Designing a nanobody against RlmH

The target is the 23S rRNA (pseudouridine(1915)-N(3))-methyltransferase RlmH from Bacillota.

Target sequence: MNITIIAVGTVKESFYAQAVEEYVKRLKPYAQVKIQEIAEEPRPDKAGEKLVERALEKEAERIRKVLPKGSCVVSLCVEAKQEDSLKFSRHLAEWAEEGGAQITFIIGGSDGLAPEIKALGKKVSFSPMTFPHTLMRVILLEQIYRGFRILHHEPYHK

Starting nanobody, numbered sequentially along the chain: EVQLVESGGGLVQPGGSLRLSCTTSTSLSRILSMGWYRQAPGKQRELVASIAGKSFTGYADSMKGRFTISRDNARNTVFLEMNNLTTEDTAVYYCNARVDEGRDILRDYWGQGTQVTVSS

In silico complex, binder last:
Amino acid sequence: MNITIIAVGTVKESFYAQAVEEYVKRLKPYAQVKIQEIAEEPRPDKAGEKLVERALEKEAERIRKVLPKGSCVVSLCVEAKQEDSLKFSRHLAEWAEEGGAQITFIIGGSDGLAPEIKALGKKVSFSPMTFPHTLMRVILLEQIYRGFRILHHEPYHK
Amino acid sequence: EVQLVESGGGLVQPGGSLRLSCTTSTSLSRILSMGWYRQAPGKQRELVASIAGKSFTGYADSMKGRFTISRDNARNTVFLEMNNLTTEDTAVYYCNARVDEGRDILRDYWGQGTQVTVSS
């Protein structure tokens, strides 16, 4: 099974990078995980809506260039229907079946994702709260790991 | 709330085959994952195989490709096909269903078990 995580932005802090590495290691028995970083488009701190929209469109072009063909695409969106761990684990099984054992998750940068990227496939939310994209990578990897443990009848979720 | 009924156990010679069945009281689509476990005398219950949907099957290493788990959604039934059996496979085999009870609560339901005995 192949999982691709497309994430806008870079992980600069070593403890986030170490956490990501640990979860990728834990996932090796279940899936080949590839993390593809996309450069965030620069914009002024107080950019208006039009400049933000243009930056998101450029980021969308970068995302499309690395998007695996034939995978089930899932965007992480705060505004999407929220899922608990058990519903997410059920979706993991369903998405794998739809994508021929290929799932691609997309995590936006500071201003989220362009609507055209959100429209590519499924949308999921873990919380109405706002998290930095670096922490969201760790949260996603944890939920994927938990989902595999649940589906394979392995101890982890209580 | 979910009832599981195993069948297909029995006595078989070494090298033989058996097919176990587990019929559920609810649709398999409402069950998150199904599993087969076994417990030999004096030993702990151990997972043998699991299935969730089409692509999430798993097997314990000791089965070495001899066992196949499958499902028939129309009949609400999960199967364990066991081939090339040895005396070490003698155990009570249990069906398990993992169900999402809401509020992120995972509940296990167990069948009564079916005896498999491999003896010459």
């Amino acid at each position: 099974m192949n999982i691709t995580i497309i994430a806008v932005g870079t992980v600069k802090e070593s403890f986030y990078a170490q956490a990501v590495e640990e979860y990728v290691k834990r996932l090796k028995p279940y899936a080949q995980v590839k993390i593809q970083e996309i450069a965030e488009e620069p914009r002024p701190d107080k950019a208006g809506e039009k400049l933000v929209e243009r930056a998101l469109e450029k980021e969308a072009e970068r995302i499309r260039k690395v998007l695996p063909k034939g995978s089930c695409v899932v965007s992480l969106c705060v505004e999407a229907k929220q899922e608990d761990s058990l519903k997410f684990s059920r979706h993991l099984a369903e998405w794998a079946e739809e994508g021929g054992a290929q799932i691609t998750f997309i995590i936006g940068g500071s201003d989220g994702l362009a609507p055209e990227i959100k429209a590519l496939g499924k949308k999921v939310s873990f919380s109405p709260m706002t998290f930095p994209h670096t922490l969201m990578r760790v949260i996603l990897l944890e939920q994927i790991y938990r989902g595999f443990r649940i589906l394979h009848h392995e101890p982890y979720h209580k | 709330e979910v009832q599981l009924v195993e069948s297909g156990g029995g006595l078989v010679q070494p090298g033989g085959s058996l097919r176990l069945s587990c019929t559920t009281s609810t649709s398999l689509s409402r069950i998150l994952s199904m599993g087969w476990y076994r417990q030999a005398p004096g030993k702990q219950r151990e997972l043998v195989a699991s299935i969730a949907g089409k692509s999430f099957t798993g097997y314990a290493d000791s089965m070495k490709g001899r066992f196949t788990i499958s499902r028939d959604n129309a009949r609400n039934t999960v199967f364990l096909e066991m081939n090339n059996l040895t005396t070490e496979d003698t155990a009570v085999y249990y069906c398990n269903a993992r169900v999402d009870e809401g509020r992120d609560i995972l509940r296990d339901y167990w069948g009564q078990g079916t005896q498999v005995t491999v003896s010459s």

Every structure and outcome here is a computed prediction, not a laboratory measurement.

1. Ser29→Asn changes a CDR1 residue whose backbone hydrogen-bonds to the target's Arg90. Modeling suggests that the binder retains about the same affinity, and the starting design remains the reference, the best design so far. Asn29 makes the same bond, probably because it needs no particular side chain.

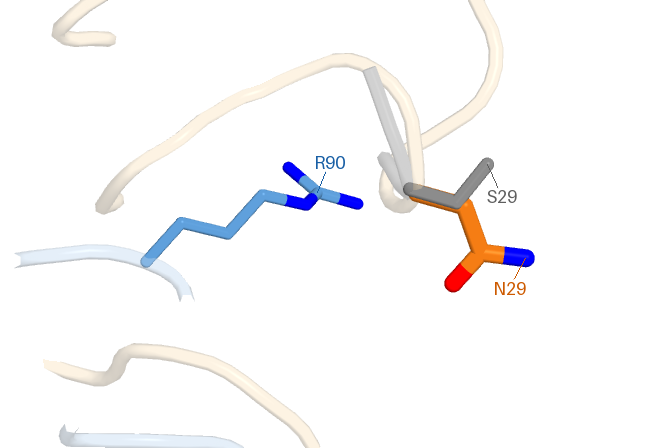
Ser29→Asn beside target Arg90, with the old side chain gray, the new one orange and target residues blue. Here and below, any dashes link polar atoms that lie close in one sampled model; only those that persist from model to model count as bonds in the text.

2. Phe56→Met replaces a CDR2 ring lying against target Met1, Ala93, Ala96, Phe148, Leu151 and His152. This form is predicted to grip more tightly and becomes the reference. Met56 keeps only the Ala93, Phe148 and Leu151 contacts, so the gain may come from a flexible chain fitting this hydrophobic patch more comfortably than a rigid ring.

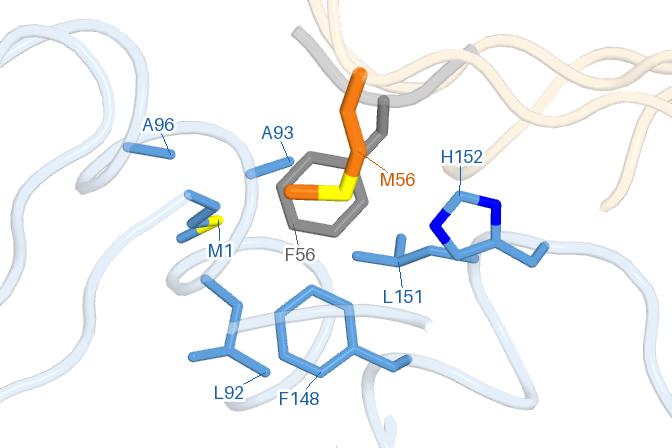
Phe56→Met among target residues including Ala93, Phe148 and Leu151.

3. Arg30→Asp, Gly53→Arg and Arg103→Gly alter one residue in each CDR. The originals only graze the target: Arg30 at Arg90, Gly53 at Ala93 and Glu97, and Arg103 at Asp84. Versus the reference, the variant is predicted to bind better, and all three edits carry forward. Arg53 lies along target Ala93, Glu94 and Glu97, forming salt bridges with both glutamates, while the other two positions stay peripheral. That charge pairing is the likeliest explanation, though it is not tested alone.

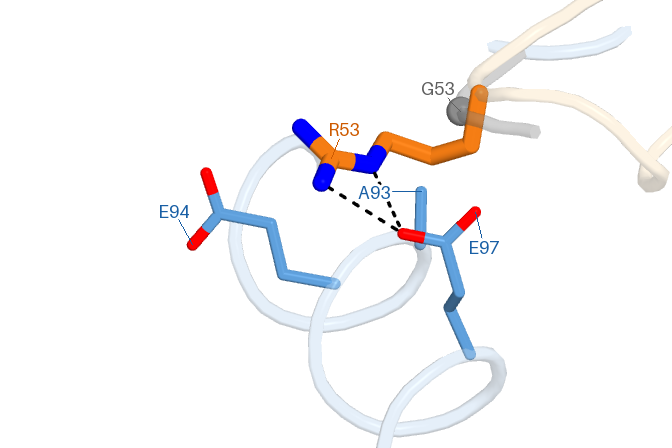
Gly53→Arg with target Ala93, Glu94 and Glu97.

4. Asp30→Ser and Thr57→Ser change residues that brush target Arg90 and His152, respectively, while Leu106→Ala shortens a CDR3 side chain resting on target Leu86 and His157. The prediction: a far worse binder. No reliable pose emerges. Lost hydrophobic packing at 106 is plausible, but the other edits may contribute.

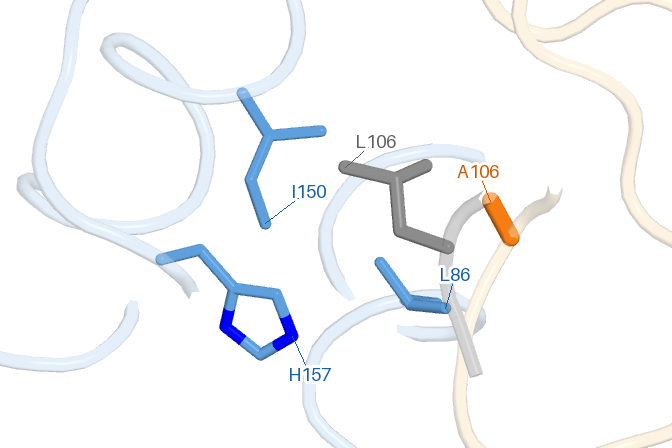
Leu106→Ala, overlaid on the earlier pose, with target Leu86, Ile150 and His157.

5. Gly35→Ala, Arg98→Tyr, Leu106→Ile and Arg107→Lys come together. Gly35 skims target His153, while Arg98 leans on it and hydrogen-bonds to the target's Ile150 backbone. Leu106 meets target Leu86 and His157, and Arg107 has no stable contact. With these edits, binding is expected to strengthen, and all four enter the reference. Ala35 now packs against His153, Tyr98 against Ile150 and His153, and Ile106 adds Ile150, while Lys107 stays uninvolved. Snugger packing may outweigh the loss of some hydrogen bonds, including binder Tyr37's to His153, but no single edit can take the credit.

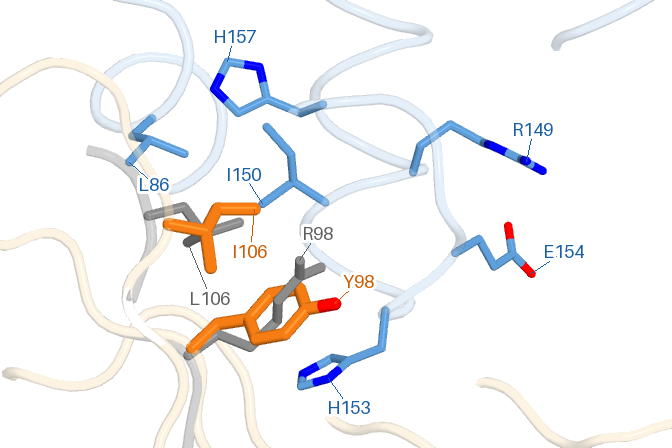
Leu106→Ile and Arg98→Tyr with target Leu86, Ile150, His153 and His157.

6. Thr57→Asp puts a charge on a CDR2 residue that hardly reaches target His152. Modeling suggests a large loss of affinity. The binder cannot be placed with confidence, and so slight a contact does not explain why. Thr57 may support the local shape of CDR2.

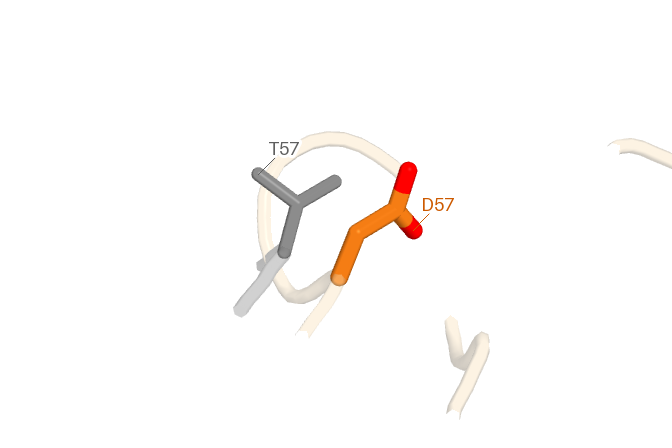
Thr57→Asp, with no target residue near enough to draw.

7. Ser29→Ala, Leu32→Ile and Asp104→Leu span CDR1 and CDR3. Ser29 bonds to target Arg90, and Leu32 nestles against target Arg90, Ile150 and Leu151. Asp104 rests on target Asp84 and Ser85, hydrogen-bonds to the Ser85 and Leu86 backbone, and bonds to target His157 through its own backbone. This form is predicted to grip less tightly. Ala29 and Leu104 keep only their main-chain bonds, and Ile32 shifts to target Leu86. A new salt bridge from binder Asp30 to Arg90 apparently cannot offset the losses at 32 and 104.

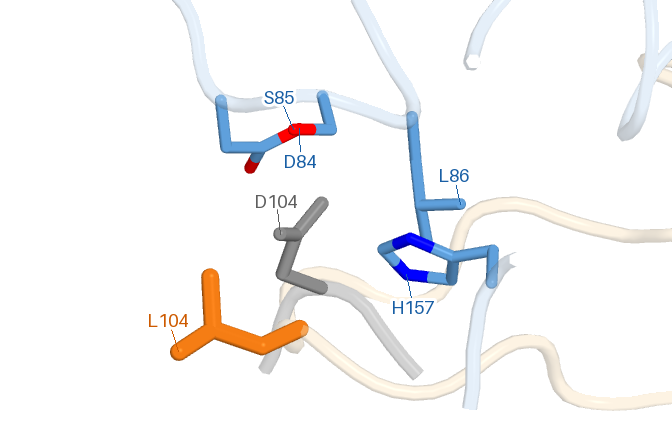
Asp104→Leu with target Asp84, Ser85, Leu86 and His157.

8. Ser33→Gly removes a hydroxyl bonded to target His153 and the Leu151 backbone. Asp100→Tyr replaces a residue that touches target Leu86 and pairs with Lys87, and Ile105→Asn changes one that grazes target Leu86 and Lys158. Versus the reference, predicted binding is far worse. There is no dependable pose, but giving up both the serine's hydrogen bonds and a salt bridge is a likely cause.

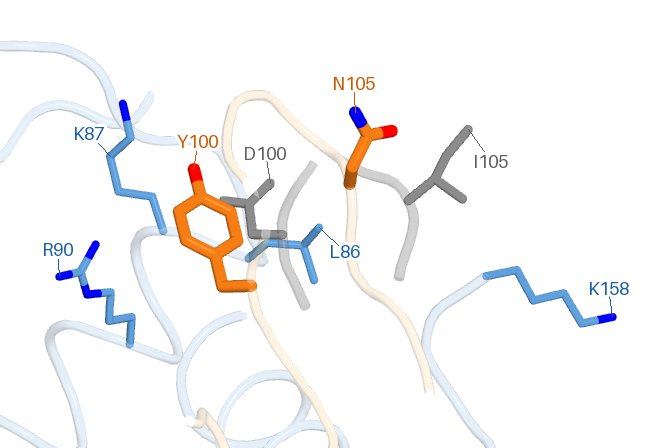
Asp100→Tyr and Ile105→Asn with target Leu86, Lys87, Arg90 and Lys158.

9. Ser29→Asp, Ser33→Leu, Arg53→Lys and Asp104→Pro alter four polar attachments to the target: respectively to Arg90, to Leu151 and His153, to Glu94 and Glu97, and to Ser85 and Leu86. The computed result: a far worse binder. The nanobody docks differently, with Leu33 against target Glu97, Gly100 and Ala101 and the other three making little or no contact. Leucine and proline cannot supply the old side-chain hydrogen bonds, which may be why the original pose is lost.

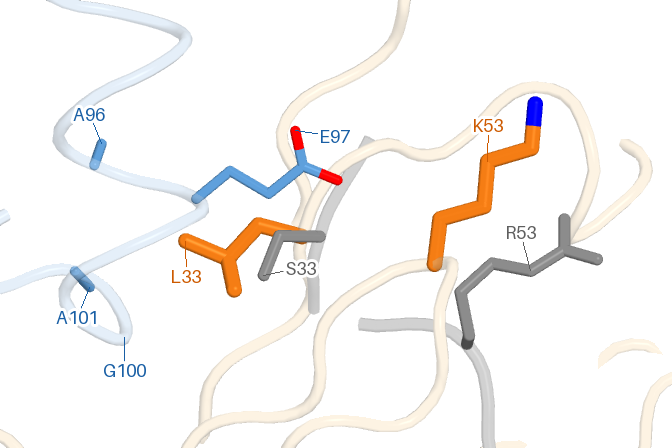
Ser33→Leu and Arg53→Lys, with the old binder overlaid on the new pose, near target Ala96, Glu97, Gly100 and Ala101.

10. Asp104→Lys reverses the charge of a residue that bonds to the target's Ser85 and Leu86 backbone while sitting close to the like-charged Asp84. With this edit, binding is expected to weaken. Lys104 merely rests against Asp84, with no salt bridge and none of the old hydrogen bonds. A target helix begins at Ser85, and a carboxylate suits the exposed amides at a helix start, so that capping probably outweighs the nearby repulsion.

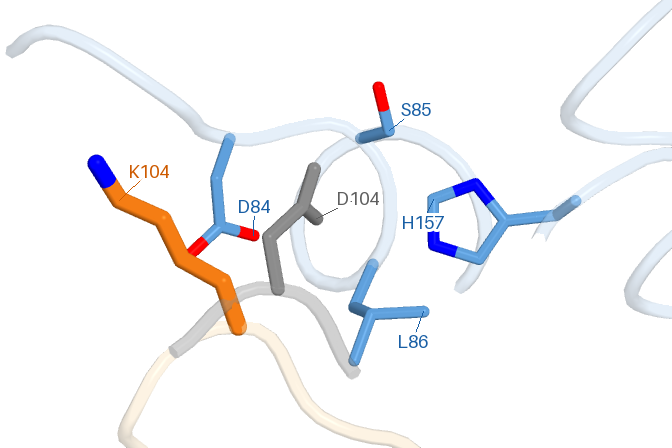
Asp104→Lys with target Asp84, Ser85, Leu86 and His157.

11. Ser29→Ile, Arg53→Lys, Thr57→Asn and Ile106→Thr change residues facing, in turn, the target's Arg90, its Glu94 and Glu97, its His152, and its Leu86, Ile150 and His157 patch. Modeling suggests that affinity falls sharply. Without a trustworthy pose the cause is uncertain, although threonine offers less hydrophobic surface at 106, and position 57 has already appeared sensitive.

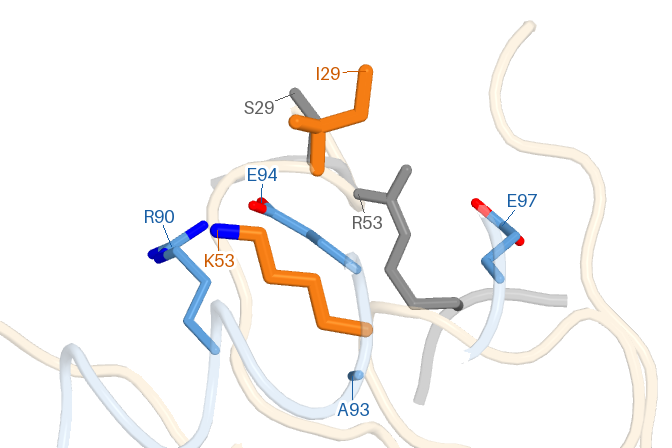
Arg53→Lys and Ser29→Ile, overlaid on the earlier pose, with target Arg90, Ala93, Glu94 and Glu97.

12. Met34→Val and Ile105→Val change residues that only brush the target, the first at His153 and the second at Leu86 and Lys158. They come with Lys54→Arg, where the backbone bonds to target Glu97, and Ile106→Tyr, on the target's Leu86 patch. This form is predicted to grip far less tightly. It finds no convincing pose. Tyrosine may be too bulky at 106, or Val34 may disturb the nanobody's own core.

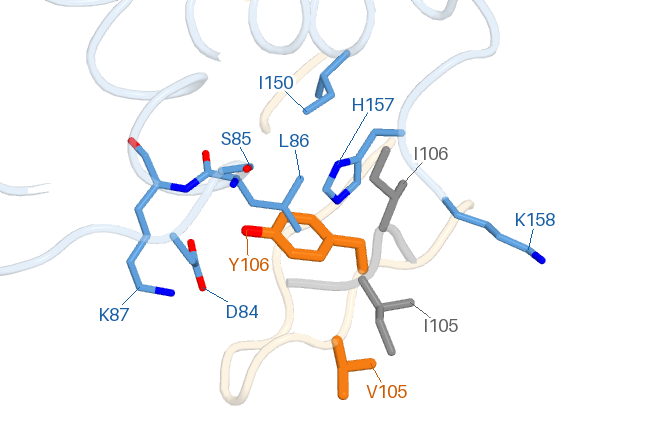
Ile106→Tyr and Ile105→Val, overlaid on the earlier pose, with target Leu86, Ile150, His157 and Lys158.

13. Leu32→Phe, Ser50→Asn and Tyr98→Pro all face one stretch of the target: Leu32 meets its Ile150 and Leu151, Ser50 hydrogen-bonds to His152, and Tyr98 covers Ile150 and His153. Versus the reference, modeled binding is much worse. No pose is reliable, but larger residues could crowd this surface, and proline could distort the strand leading into CDR3.

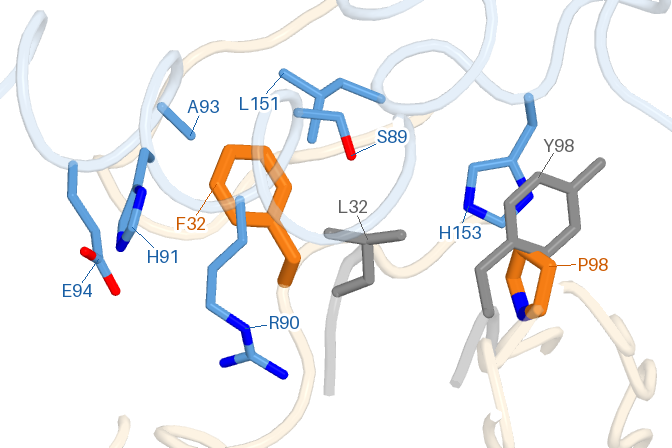
Leu32→Phe and Tyr98→Pro, overlaid on the earlier pose, with target residues including Arg90, Leu151 and His153.

14. Arg53→Ser removes the partner of target Glu94 and Glu97, and Asp104→Asn neutralizes the residue bonded to target Ser85 and Leu86. Tyr98→Arg and Ile106→Leu restore the starting residues beside target Ile150. The prediction: a much worse binder. Ser53 hydrogen-bonds to Glu97, Asn104 keeps its bonds to the helix start, and Arg98 and Leu106 still reach Ile150. Lost salt bridges and a weaker, neutral cap may contribute, though the contacts hardly explain so large a drop.

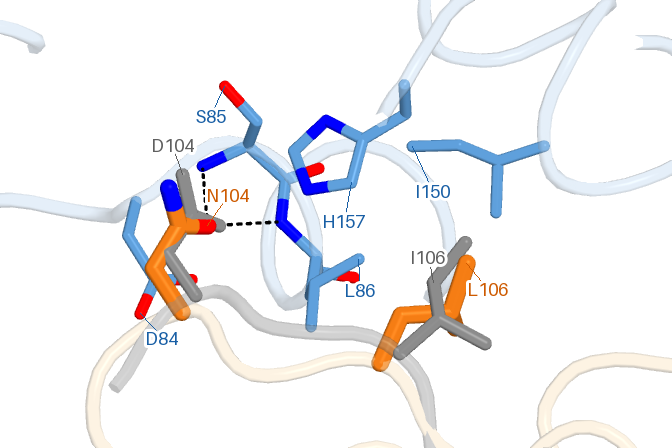
Asp104→Asn and Ile106→Leu with target Asp84, Ser85, Leu86, Ile150 and His157.

15. Asp30→Ser and Gly58→Asp alter residues that skim target Arg90 and His152, respectively, while Leu32→Met replaces the leucine on target Arg90, Ile150 and Leu151. With these edits, binding is expected to weaken greatly. Ser30 makes no stable contact, Met32 moves to target Leu86, and Asp58 presses on His152 near the target's Glu154. Binder Arg53 also loses its salt bridge to Glu97. Repulsion between the acids and displaced packing at 32 are both plausible causes.

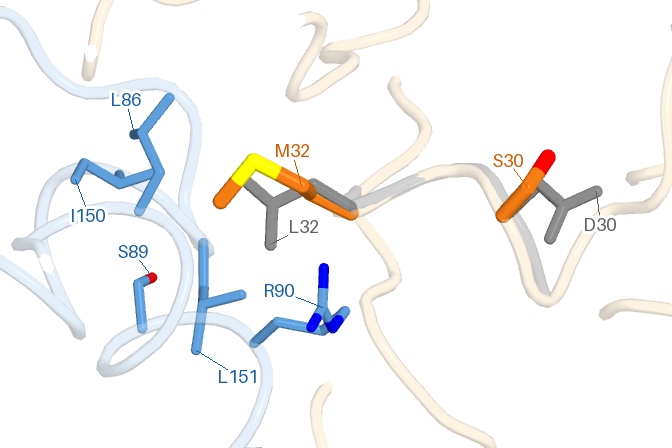
Leu32→Met and Asp30→Ser with target Leu86, Arg90, Ile150 and Leu151.

16. Arg53→Ser again removes the charge facing target Glu94 and Glu97, now with Tyr98→Phe and Ile106→Leu, at two positions touching target Ile150. Modeling suggests that the binder loses affinity. Ser53 and its neighbor Ser55 hydrogen-bond to Glu97, while Phe98 keeps only target His153 and Leu106 only target Leu86. Neutral bonds seem a poor substitute for the salt bridges, although thinner packing may matter too.

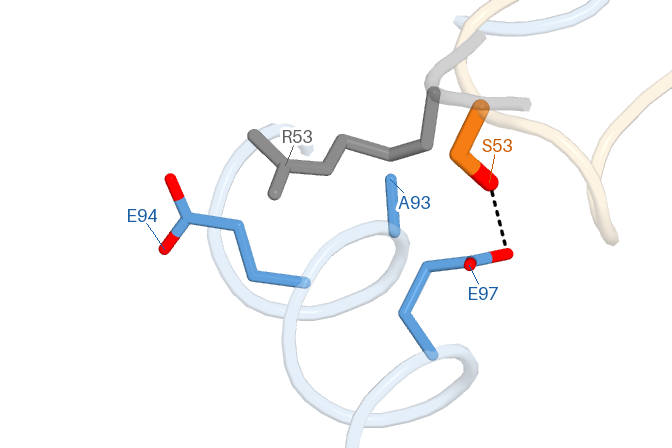
Arg53→Ser with target Ala93, Glu94 and Glu97.

The best design is variant 5, predicted to bind far better than the start, with a confidently modeled interface. It carries Arg30→Asp, Gly35→Ala, Gly53→Arg, Phe56→Met, Arg98→Tyr, Arg103→Gly, Leu106→Ile and Arg107→Lys.

Final sequence: EVQLVESGGGLVQPGGSLRLSCTTSTSLSDILSMAWYRQAPGKQRELVASIARKSMTGYADSMKGRFTISRDNARNTVFLEMNNLTTEDTAVYYCNAYVDEGGDIIKDYWGQGTQVTVSS

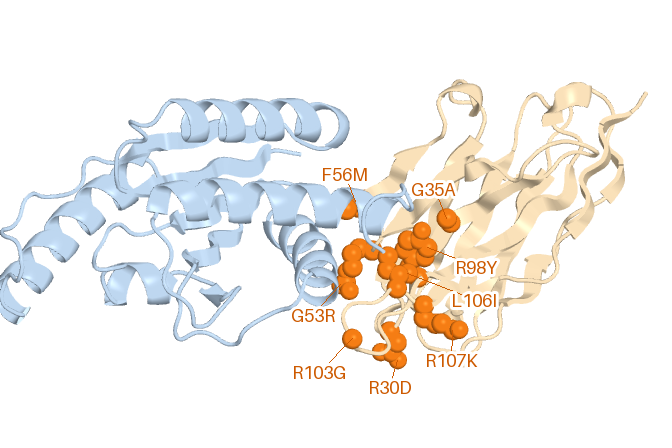
The final complex, with the target pale blue, the binder pale orange and side chains that differ from the start as orange spheres.

The predictions favor a binder that covers the target's hydrophobic surface with well-fitted side chains: Leu32 on Ile150 and Leu151, Met56 on Ala93, Phe148 and Leu151, and Ile106 on Leu86, Ile150 and His157. Around target His153 they favor a small Ala35, an aromatic Tyr98 and a hydrogen-bonding Ser33. Among charged residues, they favor Arg53 facing target Glu94 and Glu97, Asp100 facing target Lys87, and Asp104 at the start of the target helix. Of these preferences, only Met56 and Asp104 rest on single edits; the others are inferred from contacts and combined changes.

The predictions argue against replacing the binder's Asp104 just because another acid lies nearby, and against treating its Thr57 as free to change because it scarcely meets the target. More tentatively, they disfavor removing the charge at binder position 53, reshaping Leu32, putting a small, polar or bulky aromatic residue at 106, or adding an acid near target Glu154.